# Minibinder mutants against a Eubacteriales SGNH esterase

A tryptophan on a target helix stood out at this site, touched by two helices of the 63-residue starting minibinder. The target was an SGNH hydrolase-type esterase domain-containing protein from Eubacteriales.

Target sequence: MDIEKIFKANMKREQSEKIAKYNVLNTFAQKGKILFTGSSLMEQFPINELLMTAGMKQIVYNRGVGGFTTDDMLKYMDTQIFDVEPSKIFINIGTNDISNPSVSFETALTHMLCNYTEILTQIQTRLPKTDVYLMAYYPVNETDKVPDGEWGKTLFVNRNNHNIPIANTEIQKLAKTFGFHYINVNAGLTDERGMLKKEYTVEGVHMYANAYQIILKNMKPYL

Starting binder: MPSEYYLRFARVAIDSLRRLAAEVRRRGSSFDDVRRDARRRAEILALMFGPGTLTYDEIMRQL

Folding the sequences together gives this model.
Amino acid sequence: MDIEKIFKANMKREQSEKIAKYNVLNTFAQKGKILFTGSSLMEQFPINELLMTAGMKQIVYNRGVGGFTTDDMLKYMDTQIFDVEPSKIFINIGTNDISNPSVSFETALTHMLCNYTEILTQIQTRLPKTDVYLMAYYPVNETDKVPDGEWGKTLFVNRNNHNIPIANTEIQKLAKTFGFHYINVNAGLTDERGMLKKEYTVEGVHMYANAYQIILKNMKPYL
Amino acid sequence: MPSEYYLRFARVAIDSLRRLAAEVRRRGSSFDDVRRDARRRAEILALMFGPGTLTYDEIMRQL
């Protein structure tokens, strides 16, 4: 059995199903509300449960899709952004681009920033009154929670706590270029080594709700 | 980005688990550790790429 063929087919099906579900949800969405968009780290943000628990009344639509790169977002901009017609966007995209273990970090970063620039150009053109918040990438835990060393090397060869701040500096420059906001909501997520706290993460990248509670606390001034 | 960046994660997840399964068979030990590790890898891949991308059963069939 060719595991790579199985994985590719399953992933394509999963992503197509999510896009189809979002297209239906977008027909019901209220205009002028808040949008969370991006890849898995946005998709998995339990924003509506956390808002309800906190007694907050903001209306937030989440259109994150796991596994998406900036190339993928460019293909689905209508579904992930424009058809929602938001007044405010929080975007976290590009971590899958820089995770690619088959190219250098610099090559992946350059490609990602080119696509991110195009994404922001389209937003500025089509949603000129919308407030846009580019999110700093989260830190990772490179060591404590990986299943094995080979997986850890593959996962963190480019996406690591040395390179993430470099990428974040470039995202901050992009936000300034477009007159958009850059926000860093990572305060409280790291241990004394500067790594994502092990109790916050499944495998070093993806987070439990306890981490998202910290993130929401830090995001409140912008919501 | 190359559309296939994620395939290496699936390959690594399976190959390292195959090595564990082979060791367990050599020792004549319980397969419980292999099953637990397969469930965890299915969970991680589901978090990365979606819940149906590579299931526990699909992983176990590779072993």

All structures and binding effects described here were computed, not measured. A script chose the binder mutations and applied them to the parent, the best design up to that point.

## 1. Tyr6Leu, Ile44Arg, Thr53Met

Carrying Tyr6Leu, Ile44Arg and Thr53Met, the binder was predicted to be far weaker than the parent. Tyr6 and Thr53 had rested on target Phe7 and Met11, and Ile44 on target Pro147, Trp151 and Glu203. The mutant could not be placed reliably, so its contacts offered no explanation.

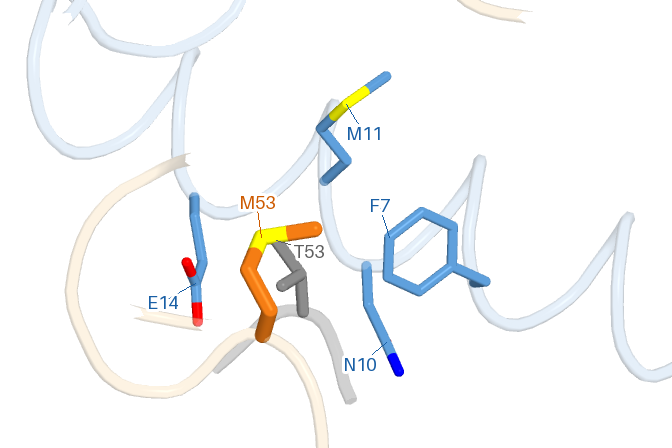
Thr53Met, with the old side chain gray, the new one orange, and target Phe7, Asn10, Met11 and Glu14 blue. In every panel, a dashed line is a polar contact in that particular model; only those that persist from model to model count as bonds in the text.

## 2. Val12Leu, Met48Tyr

Swapped into the parent, Val12Leu and Met48Tyr boosted predicted binding. Position 12 stayed on target Trp151 and traded Glu150 for Thr154. Tyr48 kept methionine's backbone hydrogen bond to target Gly67 and its contact with His206. The larger side chains may have fitted better, outweighing losses such as the salt bridge from binder Arg41 to target Asp148. This mutant became the parent.

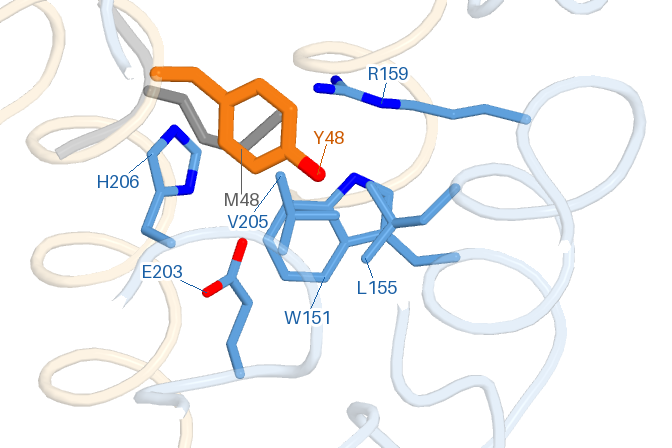
Met48Tyr beside target Trp151, Leu155, Glu203 and His206.

## 3. Ile44Lys, Leu54Met

With Ile44Lys and Leu54Met, modelled binding got much worse, and no dependable bound structure emerged. Leu54 had covered target Ile3 and Phe7. As in mutant 1, a positive charge replaced Ile44, suggesting that the rings of target Pro147 and Trp151 needed a nonpolar partner despite nearby Glu203. Neither mutant isolated that change.

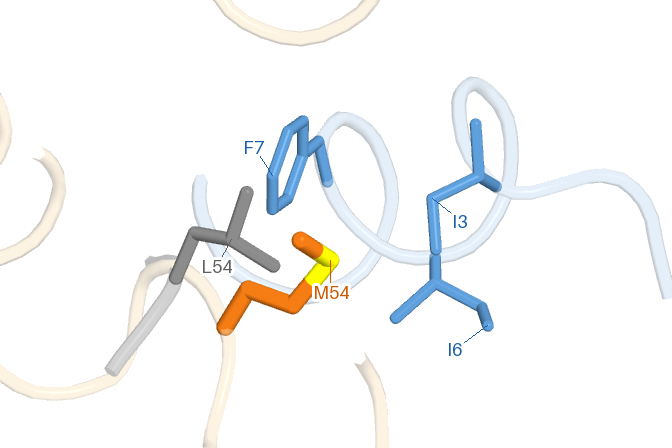
Leu54Met beside target Ile3, Ile6 and Phe7.

## 4. Leu20Lys, Arg41Tyr

Bearing Leu20Lys and Arg41Tyr, the binder was expected to be stronger than the parent. Position 20 made no lasting contact before or after. Arg41 had touched target Trp151, whereas Tyr41 also reached Pro147, a plausible gain because aromatic rings stack well on proline. Binder Tyr48 acquired a hydrogen bond to target Glu203. Both mutations were kept.

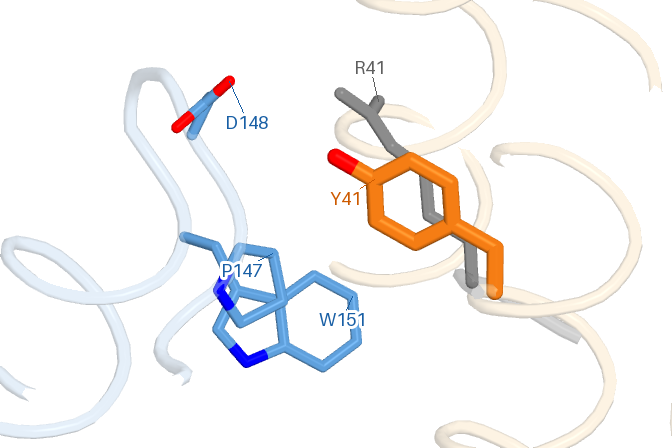
Arg41Tyr beside target Pro147, Asp148 and Trp151.

## 5. Arg8Leu, Leu47Asp, Gly52Asn

Introduced together, Arg8Leu, Leu47Asp and Gly52Asn severely impaired computed binding and left the binder's placement uncertain. Arg8 had lain against target Pro101 and Thr154, Leu47 against target Val202 and His206, and Gly52 had grazed target Asn10 and Glu14. An aspartate near target Glu203 may have been repelled, though any of the mutations could have contributed.

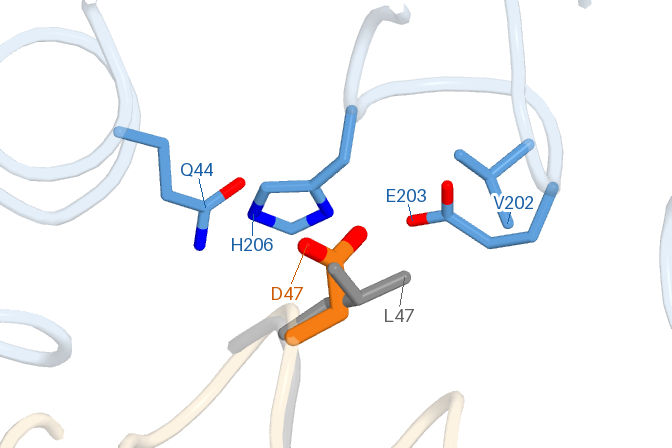
Leu47Asp, overlaid on the parent's pose, with target Gln44, Val202, Glu203 and His206.

## 6. Tyr41Ala, Tyr48Leu

When it came to Tyr41Ala and Tyr48Leu, predicted binding got much worse. Ala41 still touched target Trp151 but fell short of Pro147. Leu48 retained target Gly67 and His206 but lost Leu155, Val205 and the hydrogen bond to Glu203. Removing both rings probably left this patch poorly covered.

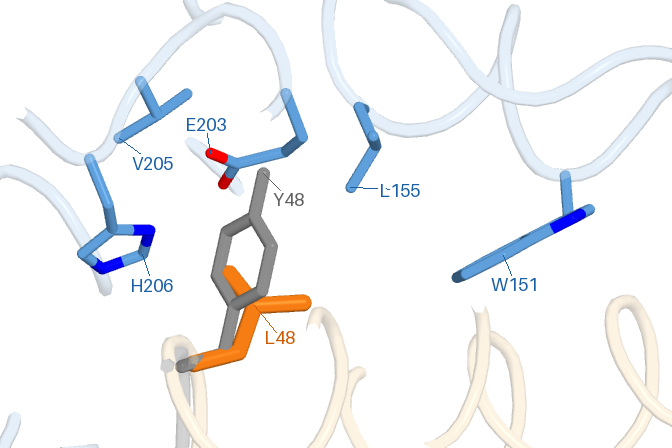
Tyr48Leu beside target Trp151, Leu155, Glu203, Val205 and His206.

## 7. Tyr6Leu, Arg11Trp, Leu47Tyr

Carrying Tyr6Leu, Arg11Trp and Leu47Tyr, the binder was modelled as far weaker than the parent. Position 6 left target Phe7 and Met11 for Gly67 and Asn96. Trp11 touched target Glu4 but could not replace arginine's salt bridge. Tyr47 added packing against target Gln44, while binder Tyr48 lost packing against target Leu155 and Glu203, possibly through crowding.

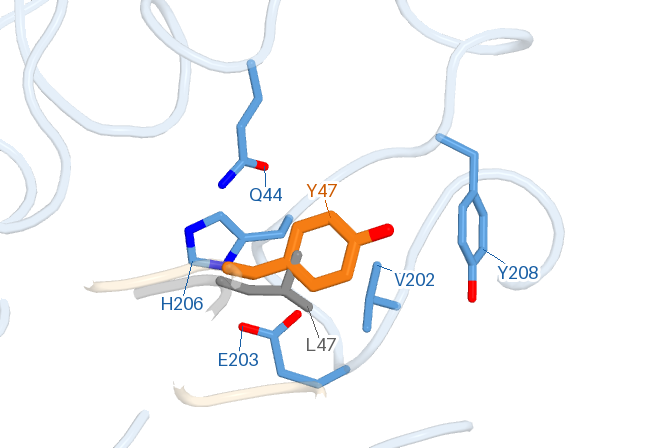
Leu47Tyr beside target Gln44, Val202, Glu203 and His206.

## 8. Arg40Asp, Glu58Arg

Swapped into the parent, Arg40Asp and Glu58Arg sharply impaired predicted binding. Arg40 had hydrogen-bonded to the backbone of target Lys145 and Val202. Aspartate, short and unable to donate such bonds, held no stable contact. Arg58 touched target Ile3 and Ile6 but gave up glutamate's hydrogen bond to Asn10. Either loss could have mattered.

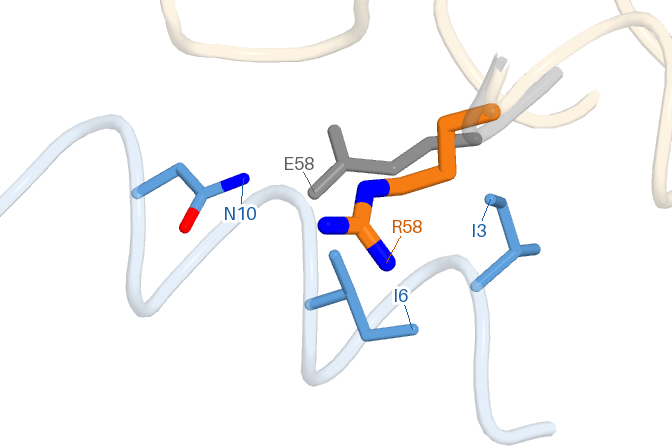
Glu58Arg beside target Ile3, Ile6 and Asn10.

## 9. Leu7Ala, Ile14Val, Ser16Asp

With Leu7Ala, Ile14Val and Ser16Asp, computed binding got better. The smaller residues kept their partners: target Glu4, Phe7 and Lys8 for Ala7, and target Ile3 for Val14. Unlike the disengaged serine, Asp16 sat near target Asp148, normally an unfavorable pairing. However, binder Lys20 now formed a salt bridge with Asp148, which may have compensated. All three mutations were carried forward.

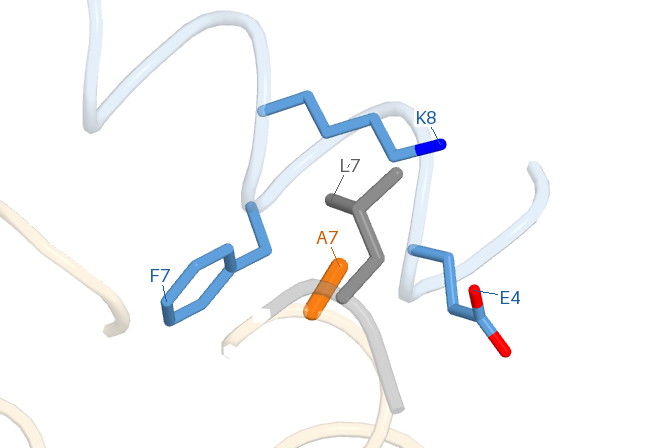
Leu7Ala beside target Glu4, Phe7 and Lys8.

## 10. Ala7Pro, Leu47Lys

Bearing Ala7Pro and Leu47Lys, the binder was expected to be much weaker than the parent. No trustworthy complex was obtained. Proline may have distorted the first helix where it met target Glu4, Phe7 and Lys8, while lysine brought charge to a position that had leaned on target Val202.

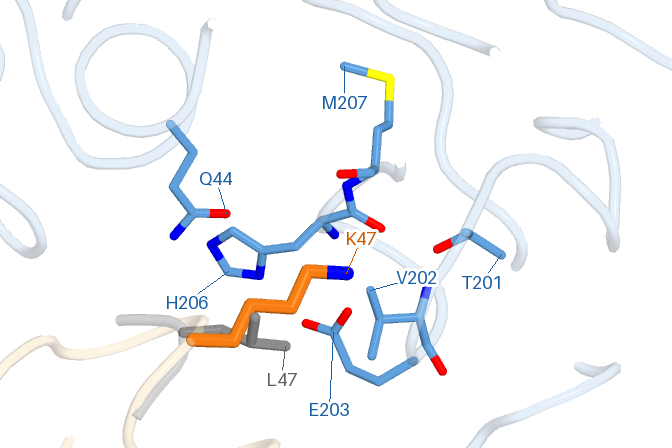
Leu47Lys, overlaid on the parent's pose, with target Gln44, Val202, Glu203 and His206.

## 11. Tyr41Leu, Leu47Lys

Placed in the parent, Tyr41Leu and Leu47Lys greatly impaired modelled binding. Leu41 kept target Trp151 but lost Pro147, as alanine had, again hinting that the ring's reach mattered. Lys47 preserved the backbone hydrogen bonds to target Gln44 and His206, but lost contact with Glu203 despite their opposite charges.

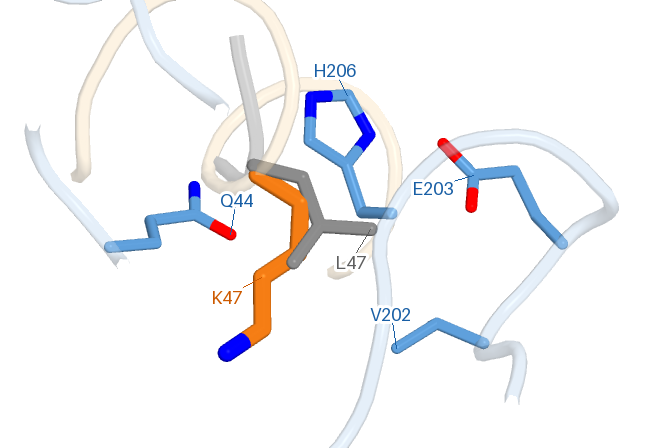
Leu47Lys beside target Gln44, Val202, Glu203 and His206.

## 12. Glu4Arg, Leu47Phe, Tyr48Gly

When it came to Glu4Arg, Leu47Phe and Tyr48Gly, predicted binding got worse. Position 4 still touched target Lys8, now with a like charge. Phe47 extended to target Met207 and Tyr208 but lost its backbone bond to His206. Gly48 only brushed the surface, forfeiting the hydrogen bonds to target Gly67 and Glu203, which probably outweighed the added packing.

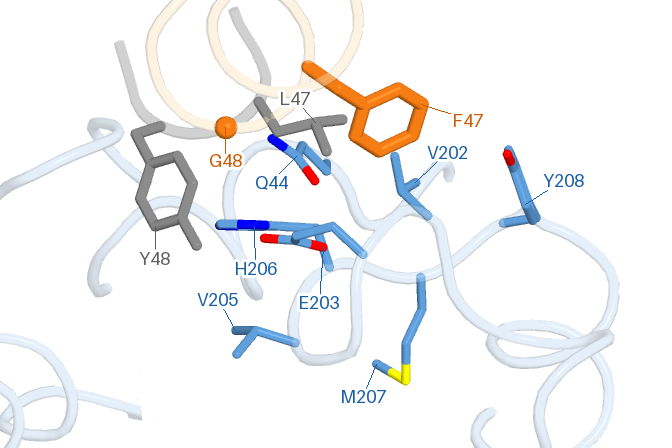
Leu47Phe and Tyr48Gly beside target Gln44, Glu203, His206, Met207 and Tyr208.

## 13. Arg11Leu, Ile44Val

Carrying Arg11Leu and Ile44Val, the binder was predicted to be far weaker than the parent. Leu11 lost the salt bridge to target Glu4 and scarcely reached the surface. Val44, just one carbon smaller than isoleucine, kept target Trp151 and Glu203 but missed Pro147. Both losses echoed earlier setbacks, though their shares could not be separated.

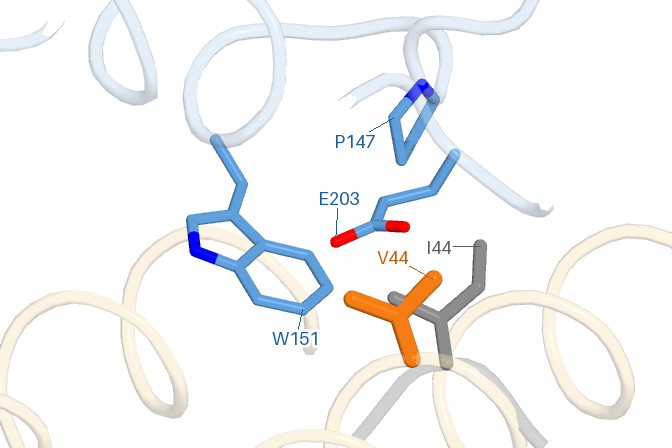
Ile44Val beside target Pro147, Trp151 and Glu203.

## 14. Leu12His, Leu47Ala, Phe49Val

Swapped into the parent, Leu12His, Leu47Ala and Phe49Val did not appreciably alter computed binding. His12 lost target Thr154, Ala47 lost target Val202 and Glu203, and Val49 packed only against target Met11. The thinner packing did not explain the tie, although backbone bonds to target Gln44, His206 and Lys18 survived, and binder Glu43 gained a hydrogen bond to target Tyr208. The parent was retained.

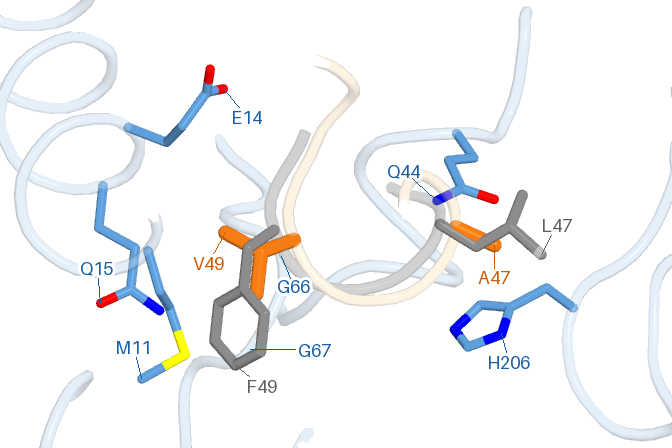
Phe49Val and Leu47Ala beside target Met11, Gln15, Gln44, Gly67 and His206.

## 15. Phe9Met, Tyr48Phe

With Phe9Met and Tyr48Phe, modelled binding got worse. Met9 kept phenylalanine's partners, target Trp151, Thr154 and Leu155. Phe48 packed more widely than tyrosine but lacked the hydroxyl to bond with target Glu203. That loss may have counted, as may the broken salt bridge between binder Lys20 and target Asp148.

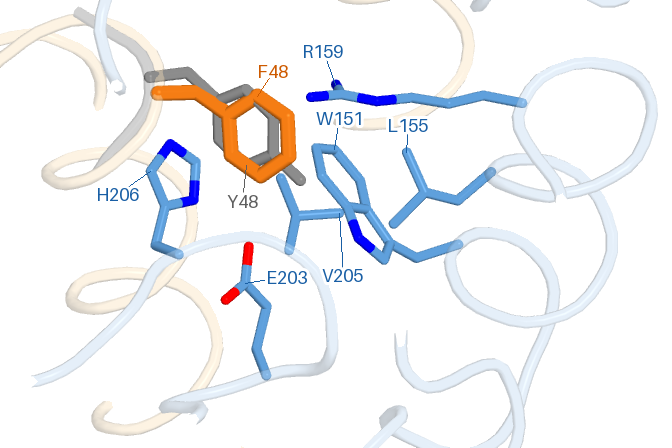
Tyr48Phe beside target Trp151, Leu155, Glu203, Val205 and His206.

## 16. Phe9Asn, Ala13Trp, Phe49Asn

Bearing Phe9Asn, Ala13Trp and Phe49Asn, the binder was expected to be weaker than the parent. Asn9 lost target Thr154 and Leu155. Asn49 exchanged much of its packing, including target Phe7, for hydrogen bonds to Glu14 and Gln15. Trp13 covered target Pro147 and Trp151, where alanine had hardly reached, but apparently could not offset the loss of both phenylalanines.

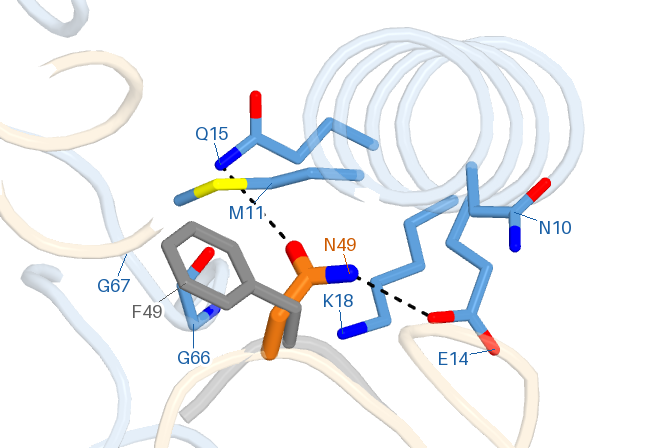
Phe49Asn beside target Met11, Glu14, Gln15 and Lys18.

## 17. Val14Met, Leu47Tyr

Introduced into the parent, Val14Met and Leu47Tyr impaired predicted binding. Met14 touched target Ile3 as valine had. Tyr47 stayed on target Val202 and His206 but lost Glu203 and the backbone hydrogen bonds to Gln44 and His206, perhaps because its ring displaced the helix. Binder Glu58 also let go of target Asn10.

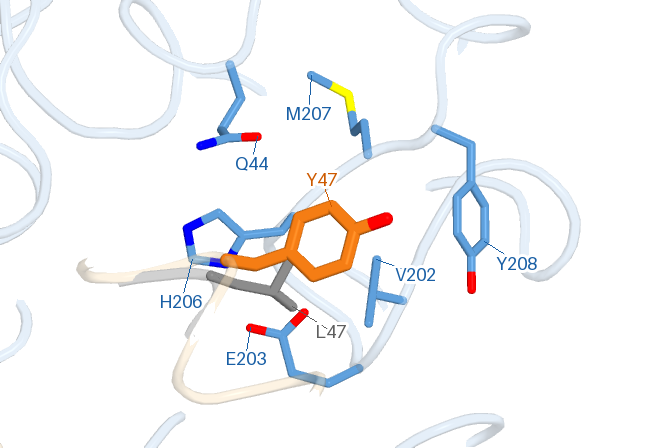
Leu47Tyr beside target Gln44, Val202, Glu203, His206 and Tyr208.

## The best design and what the target favored

Mutant 9 was the best overall, with predicted binding far better than the starting binder's. It carried Leu7Ala, Val12Leu, Ile14Val, Ser16Asp, Leu20Lys, Arg41Tyr and Met48Tyr.

Final binder: MPSEYYARFARLAVDDLRRKAAEVRRRGSSFDDVRRDARRYAEILALYFGPGTLTYDEIMRQL

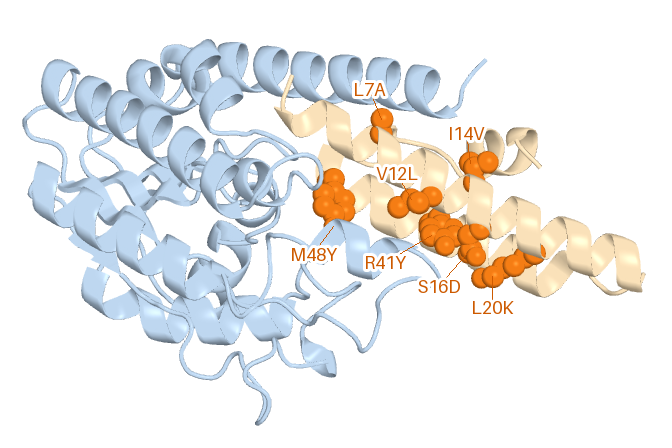
The final complex, with the target pale blue, the binder pale orange and side chains that differ from the start as orange spheres.

No mutation was tested alone, so each positional preference was an inference. The predictions favored nonpolar cover over target Pro147 and Trp151, from an aromatic ring at binder position 41 and isoleucine at 44, with binder Phe9 and Leu12 alongside. Tyrosine suited position 48, packing against target His206 while bonding to Glu203. Leucine suited 47, where alanine was tolerated in one combination, and small nonpolar residues sufficed at 7 and 14.

Among polar contacts, the predictions favored binder Arg11 opposite target Glu4, binder Arg40 against the backbone of target Lys145 and Val202, and binder Lys20 near target Asp148. They disfavored designs with charge at 44 or 47, an aromatic ring at 47, proline at 7, or smaller side chains at 41, 44 or 48.